The target was a VOC domain-containing protein.

Target sequence: MILGVDHVQITIPKGAEEEGKSFYCDILGLKEVEKPDSLKGRGGFWLEAGSLQVHVGTEEGFDRLSTKAHVAYQVEDISFWRDRLSENKIEIFDSVPIPGFERFEFRDPFGNRVEMIQEIK

Starting nanobody, numbered sequentially along its chain: QVQLVESGGGVVQTGDSLMLSCTVSGHTDDIVQMGWFRQTPRKQREFVAAISIQFNFKIYGNSVKGRFTVSRDNAKNMVYLRMNSLKPEDTAVYFCAVAGTIAYDAYNEKKYDYWGQGTQVTVSS

Co-folded model of the target and the binder:
């Protein structure tokens, strides 16, 4: 029986860890968690996102703008996130509506698609 | 107003390298993304490269990936395009452009607010 999702992985260019942390930790507010010693030599960094982890790996040659793959983050206050992304001059895209939810998309600094979603109660 | 001036164009041979520069002046405080486009007489403008100022995010058009490098100098409000392994197909007028947002689709020319006049690059066989 599959019990759930343990983590998700995204990638950034090799050597971009400082920029990645600036975005994901400072702007998005995710907390960095320590990688196991056996994996510390591979570059990248790990984040906590609620009960899941987001693993940020590194790779070259990936065309982030041509793929539909993305992560959707559940948020407590989507209006706050609209404002925070606007304050950082990041264009948001209002994707096709899902009934009962408010959501939007944007690009992280590396071109990865990112979604924020909130259930409307 | 924002003004953009390209320089560094010229005539070179296949396989040569060339570096273009773009100087951005005027009210630049709101500029967060800079890009390069190119145009031949018979085609629409083609995306070449873009770079974000805050995040140093670099994106390249497929036809130039691996050969061209975009970079910037924040202190001088300049953006550069280093072009290596030039081919006759790279012959075009090259324009720099800037935007006040980090665009969701950075290759879309309609997302750029200000444009330079262009500089000619000609690559001979």
């Amino acid at each position: 029986m599959i019990l759930g999702v343990d983590h998700v992985q995204i990638t950034i260019p090799k050597g971009a860890e400082e920029e990645g942390k600036s975005f994901y930790c400072d702007i998005l507010g995710l907390k960095e968690v320590e990688k196991p010693d056996s994996l510390k030599g591979r570059g990248g960094f790990w984040l906590e996102a609620g009960s899941l982890q987001v693993h940020v790996g590194t790779e070259e040659g990936f065309d982030r703008l041509s793929t539909k793959a993305h992560v959707a983050y559940q948020v407590e206050d989507i209006s706050f996130w609209r404002d925070r992304l606007s304050e950082n001059k990041i264009e948001i895209f209002d994707s096709v509506p899902i009934p009962g939810f408010e959501r939007f998309e944007f690009r992280d600094p590396f071109g990865n698609r990112v979604e924020m979603i909130q259930e409307i109660k | 107003q924002v003004q953009l001036v390209e320089s560094g164009g010229g005539v070179v041979q296949t396989g040569d390298s060339l570096m273009l520069s773009c100087t951005v002046s005027g009210h630049t405080d709101d500029i967060v993304q800079m890009g390069w486009f190119r145009q031949t007489p018979r085609k629409q403008r083609e995306f070449v490269a873009a770079i974000s100022i805050q995040f140093n995010f670099k994106i390249y058009g497929n036809s130039v990936k691996g050969r061209f490098t975009v970079s910037r100098d924040n202190a001088k409000n300049m953006v550069y395009l280093r072009m290596n392994s030039l081919k006759p197909e790279d012959t075009a007028v090259y324009f720099c452009a800037v935007a006040g947002t980090i665009a969701y689709d950075a290759y879309n020319e309609k997302k750029y607010d200000y444009w330079g006049q262009g500089t000619q690059v000609t690559v001979s066989s």

All structures and binding effects described here were predicted, and none was measured.

## Variant 1

The binder substitutions Asp30Lys, Phe55Leu, Phe57Ile and Asp105Asn sharply lowered computed binding. In the starting design, binder Asp30 formed a salt bridge with target Lys89, Phe55 rested against target Phe23, Ile27 and Pro109, and Phe57 covered the target's Pro109–Gly111 loop. The variant could not be placed reliably, so charge reversal and lost aromatic surface were only possible causes.

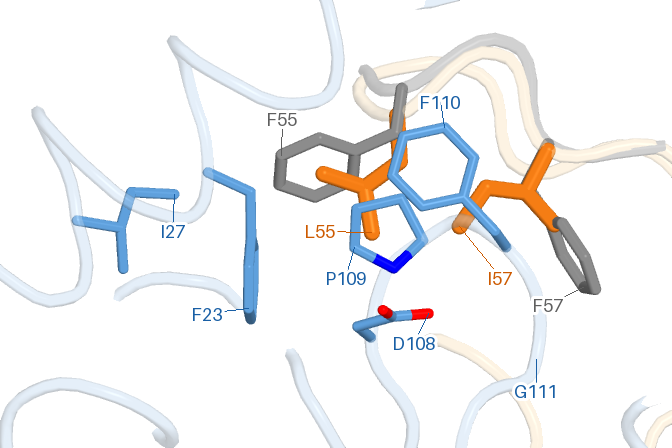
Phe55Leu and Phe57Ile overlaid on the parent pose near target Phe23 and Pro109, with old side chains gray, new ones orange and target residues blue. Only one of the repeated predictions is pictured each time, with dashes for its possible hydrogen bonds; only those that persist from model to model count as bonds in the text.

## Variant 2

Gln54Arg left the modelled interaction essentially unchanged and was not kept. The glutamine had only grazed target Ile27 and Asn88, whereas arginine hydrogen-bonded to Asn88. That bond apparently brought little net benefit.

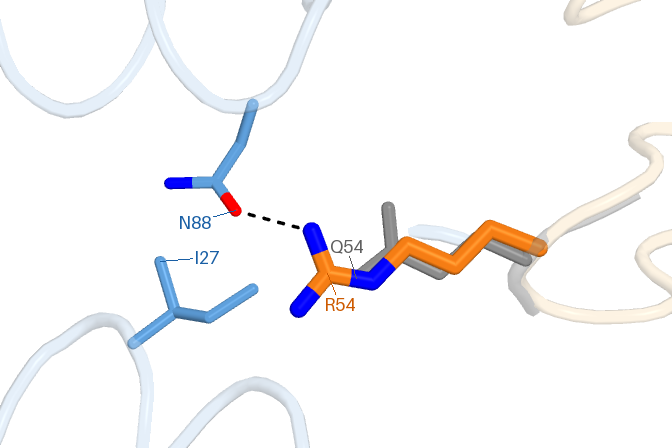
Gln54Arg beside target Ile27 and Asn88.

## Variant 3

With Phe57Tyr, Ile102Leu and Ala103Pro, the nanobody was far more likely to bind, by the model, and this variant became the parent sequence. Binder Tyr57 preserved the ring contact with target Pro109 and Phe110, reached Pro13, and added a hydrogen bond to the Phe110 backbone. Binder Leu102 retained backbone pairing with target Lys89 and Glu91 and newly touched Pro109. Binder Pro103 made little contact but may have stiffened CDR3. The gain could not be assigned to any single substitution.

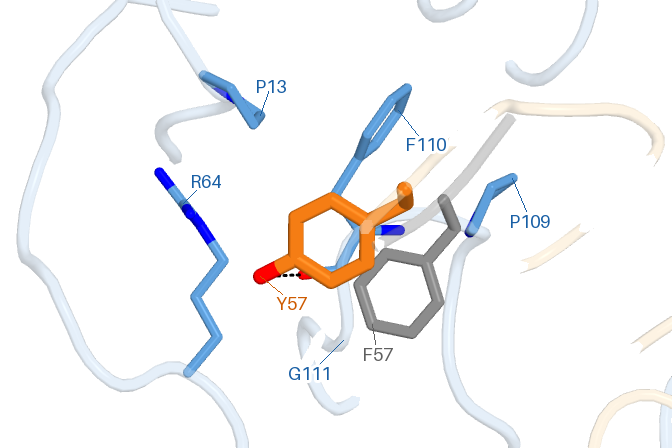
Phe57Tyr with target Pro13, Pro109 and Phe110.

## Variant 4

Met34Ala, Gln54Arg, Tyr104Ala and Ala106Arg together raised computed binding and were carried forward. Binder Ala106 had scarcely reached target Leu65, but arginine lay against Leu65 and Pro109 and hydrogen-bonded to the backbone of target Arg107, Asp108 and Pro109. This may have outweighed the loss of the binder's Tyr104 ring, which had contacted target Glu105, Phe106 and Arg107. Binder Ala104 still touched target Phe93 and kept a backbone hydrogen bond to Glu91. Binder Arg54 again bonded to target Asn88, while position 34 made no lasting contact.

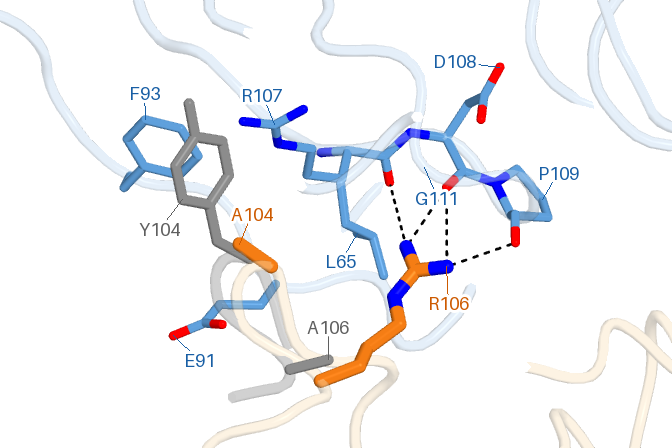
Tyr104Ala and Ala106Arg with target Leu65, Glu91, Phe93 and Arg107–Pro109.

## Variant 5

Arg106Thr made the modelled interaction much weaker. Threonine only brushed target Leu65 and lost the hydrogen bonds to the target's Arg107–Pro109 backbone. This single substitution showed the importance of binder Arg106, whose long side chain probably delivered hydrogen-bond donors to carbonyls beyond threonine's reach.

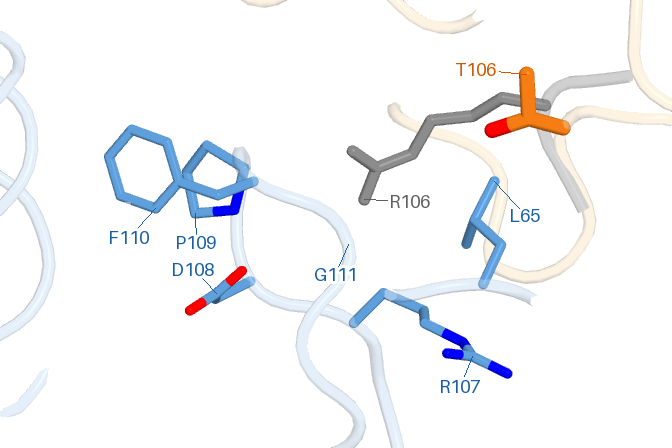
Arg106Thr with target Leu65 and Arg107–Gly111.

## Variant 6

Computed binding fell steeply with Phe55Met, Tyr57Met and Arg106Ile, and no dependable complex emerged. In the parent sequence, all three residues had contacted target Pro109. Flexible methionines may have replaced the flat rings poorly, and isoleucine lacked arginine's side-chain donors.

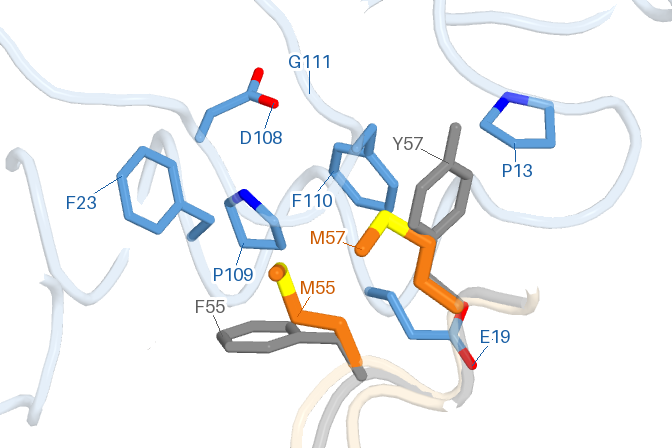
Phe55Met and Tyr57Met overlaid on the parent pose near target Pro13, Phe23 and Pro109.

## Variant 7

Tyr57His strengthened the modelled interaction and entered the parent sequence. Like tyrosine, histidine sat against target Pro13, Pro109 and Phe110 and hydrogen-bonded to the Phe110 backbone, but it also bonded to the Pro109 backbone. A compact ring with its own polar nitrogens seemed to suit this loop better than a larger ring tipped with a hydroxyl.

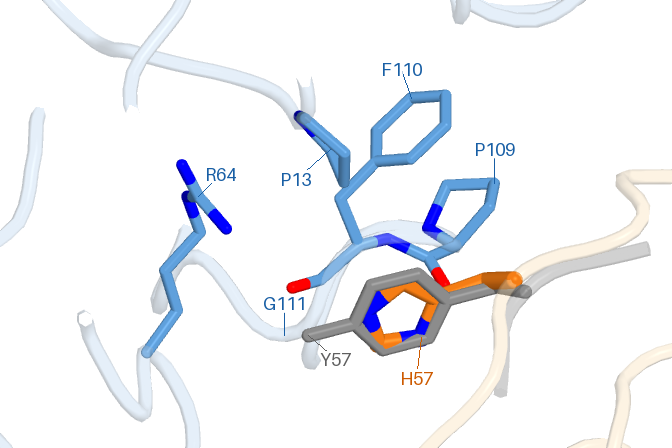
Tyr57His with target Pro13, Pro109 and Phe110.

## Variant 8

Tyr107Asn made the nanobody less likely to bind, by the model. The binder's tyrosine had hydrogen-bonded to target Asp63 and leaned on Leu65. Asparagine maintained neither contact, probably because it was too short and offered little nonpolar surface.

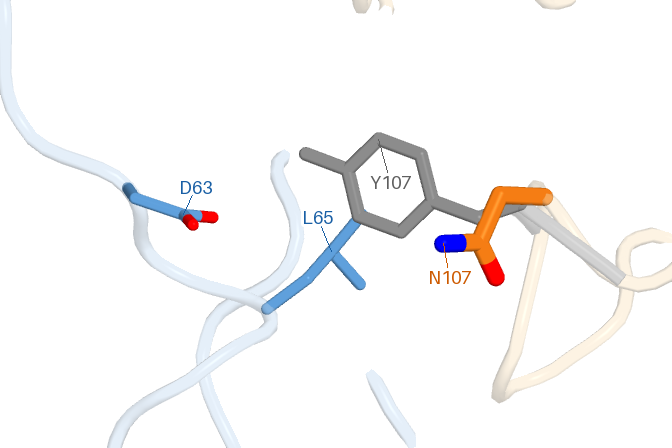
Tyr107Asn with target Asp63 and Leu65.

## Variant 9

After Gly100Pro, computed binding stayed about level, and the parent sequence was retained. Both residues made only glancing contact with target Lys89, and this CDR3 position appeared to tolerate a more constrained backbone.

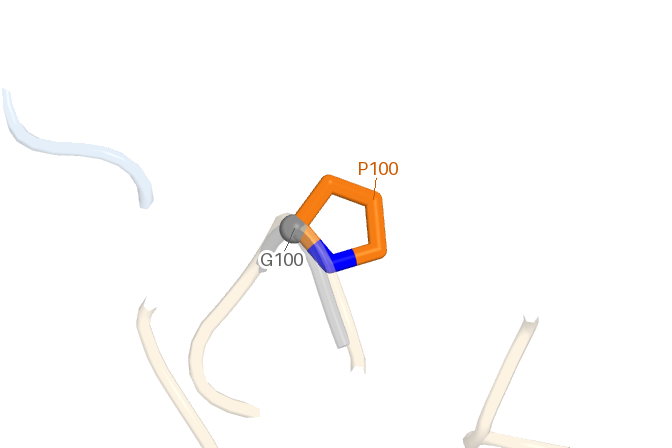
Gly100Pro, with no target residue near enough to be drawn.

## Variant 10

Arg54Gly lowered computed binding. In the current parent sequence, binder Arg54 hydrogen-bonded to target Ser22 and lay along Ile27, and glycine lost both contacts. Because glutamine and arginine had performed alike earlier, the cost may have reflected a missing side chain or a looser CDR2 more than lost charge.

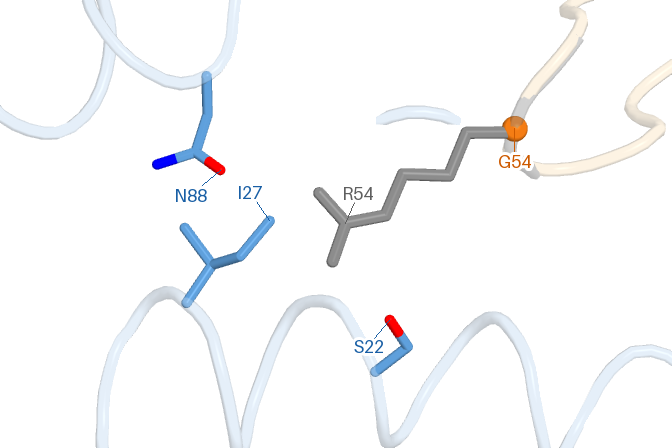
Arg54Gly with target Ser22, Ile27 and Asn88.

## Variant 11

Phe55Leu, His57Ile and Tyr107Glu greatly weakened the modelled interaction, leaving the binder's placement uncertain. The aliphatic replacements removed the rings around target Pro109 and could not reproduce histidine's hydrogen bonds. Glutamate may also have been repelled by target Asp63.

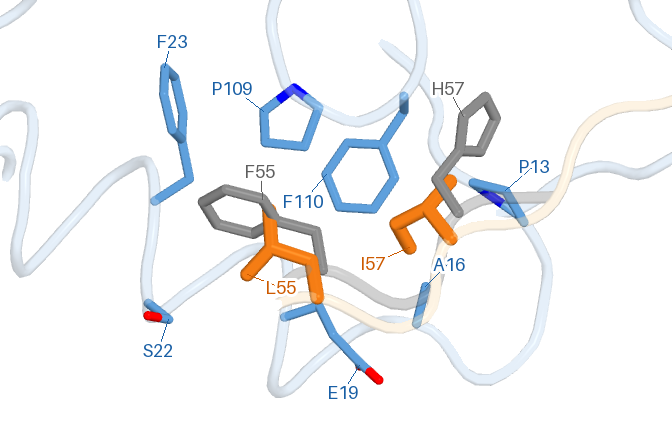
Phe55Leu and His57Ile with target Pro13, Phe23, Pro109 and Phe110.

## Variant 12

The model rated the variant carrying Phe55Ile, Asn56Glu and His57Asn far less likely to bind and gave it no reliable orientation. Both CDR2 rings were again absent. Binder Asn56 had been just within reach of target Glu19, so an acid there may have added repulsion.

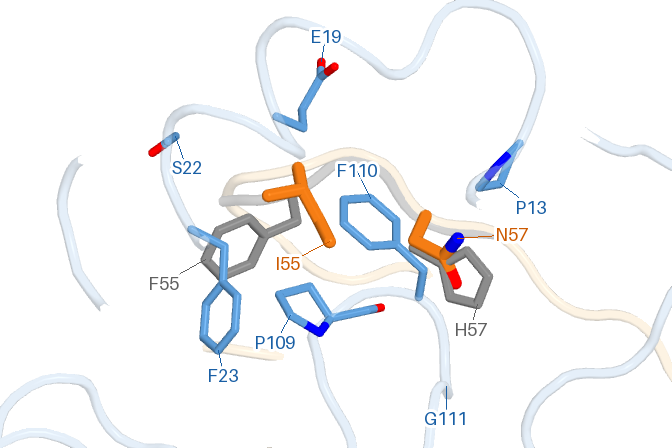
Phe55Ile and His57Asn overlaid on the parent pose near target Glu19, Phe23 and Pro109.

## Variant 13

Computed binding went down with Asp29Ser, Arg54Gln, His57Tyr and Tyr107Arg. Binder Arg107 formed a salt bridge with target Asp63 and still touched Leu65, while position 29 remained without steady contact. However, binder Gln54 lost the hydrogen bond to target Ser22, and binder Tyr57 lost the bond to the target's Pro109 backbone. The decline agreed with the earlier advantage of histidine, but left the separate effect of Tyr107Arg unresolved.

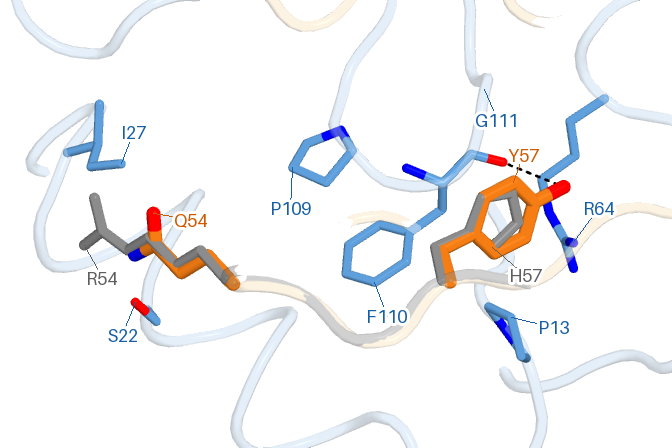
Arg54Gln and His57Tyr with target Ser22, Ile27, Pro109 and Phe110.

## Variant 14

Asp30Phe, Leu102His and Asp105Glu produced a much weaker modelled interaction, with no trustworthy geometry. Plausible causes included the lost charge pairing with target Lys89, a polar ring where leucine had met target Pro109, and a longer acidic side chain near target Glu91.

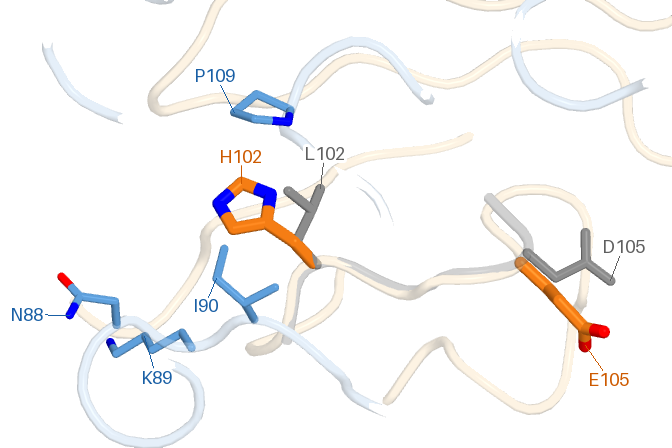
Leu102His and Asp105Glu with target Asn88, Lys89, Ile90 and Pro109.

## Variant 15

Asp30Tyr alone reduced computed binding. The salt bridge from CDR1 to target Lys89 disappeared, and tyrosine found no stable contact in its place. Complementary charge therefore seemed more useful here than aromatic bulk.

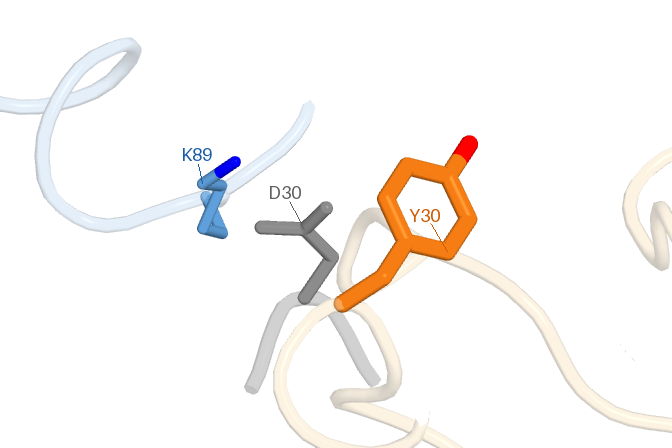
Asp30Tyr with target Lys89.

## Variant 16

With Phe55Pro, Ala104Asp, Asp105Leu and Arg106His, binding became far less likely, by the model. The complex was too uncertain for new contacts to be read. Losing binder Arg106 had already been costly alone; in addition, proline may have distorted CDR2, and binder Asp104 may have repelled target Glu91.

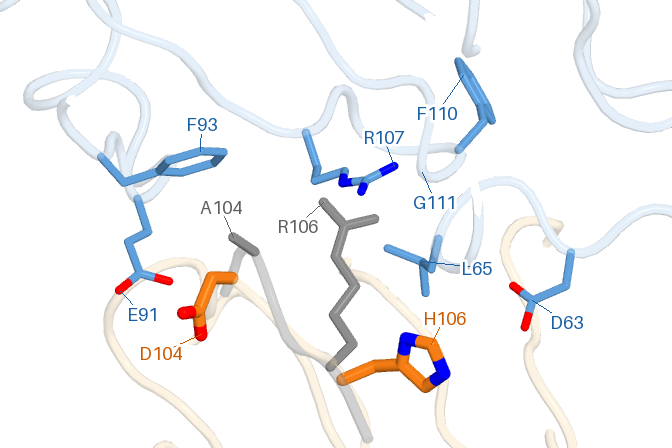
Ala104Asp and Arg106His overlaid on the parent pose near target Leu65, Glu91, Phe93 and Arg107.

## Variant 17

Val32Lys, Phe55Lys, Pro103Asp and Lys111Arg caused a large drop in computed binding, and no reliable arrangement was found. On the parent geometry, binder Lys32 would have faced the like charge of target Lys89, and binder Asp103 that of target Glu91. Binder Lys55 would have brought charge against nonpolar target Phe23 and Pro109. Lys111Arg conserved the charge that had paired with target Glu91, but its effect was not isolated.

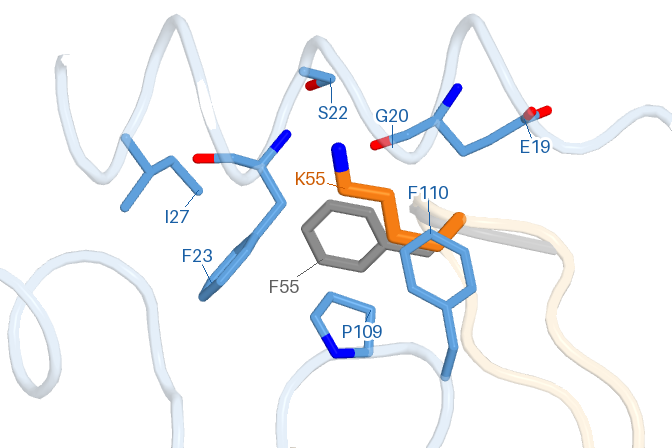
Phe55Lys overlaid on the parent pose near target Glu19, Phe23 and Pro109.

## Final design and target preferences

Variant 7 was the best design overall, with a far stronger modelled interaction than the starting nanobody and a confidently predicted interface. It carried Met34Ala, Gln54Arg, Phe57His, Ile102Leu, Ala103Pro, Tyr104Ala and Ala106Arg.

Final sequence: QVQLVESGGGVVQTGDSLMLSCTVSGHTDDIVQAGWFRQTPRKQREFVAAISIRFNHKIYGNSVKGRFTVSRDNAKNMVYLRMNSLKPEDTAVYFCAVAGTLPADRYNEKKYDYWGQGTQVTVSS

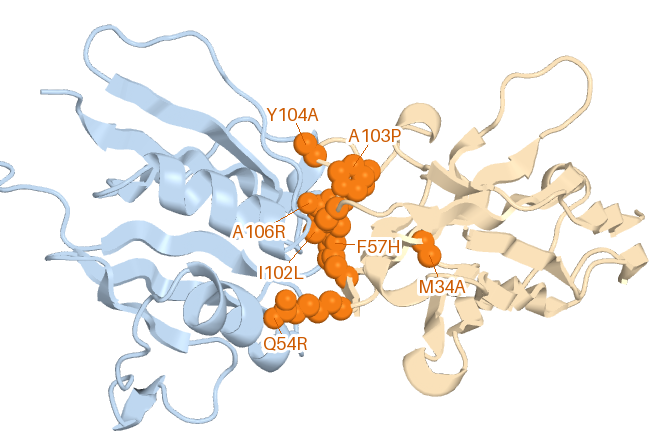
The final complex, with the target pale blue, the binder pale orange and side chains differing from the start as orange spheres.

The predictions favored a binder that surrounded target Pro109 and hydrogen-bonded to the backbone of its loop. The clearest preferences were for a long donor, arginine, at binder position 106 and a small polar ring, histidine, at 57. Single substitutions also supported an acid at 30 opposite target Lys89, a side chain such as tyrosine at 107 spanning target Asp63 and Leu65, and a long polar residue at 54. Binder Phe55 and Leu102 supplied nonpolar contact, although neither was tested alone. The CDR3 backbone at 102 and 104 engaged the target's Lys89–Glu91 segment, supported by a salt bridge from binder Lys111, and a large ring at 104 was dispensable in this combination.

The predictions disfavored short side chains at binder positions 106 and 107, glycine at 54 and loss of the acid at 30. Every combination that replaced Phe55 also sharply lowered computed binding, which argued for retaining that ring. Combined substitutions gave more tentative grounds for avoiding like charges beside target Asp63, Lys89 and Glu91.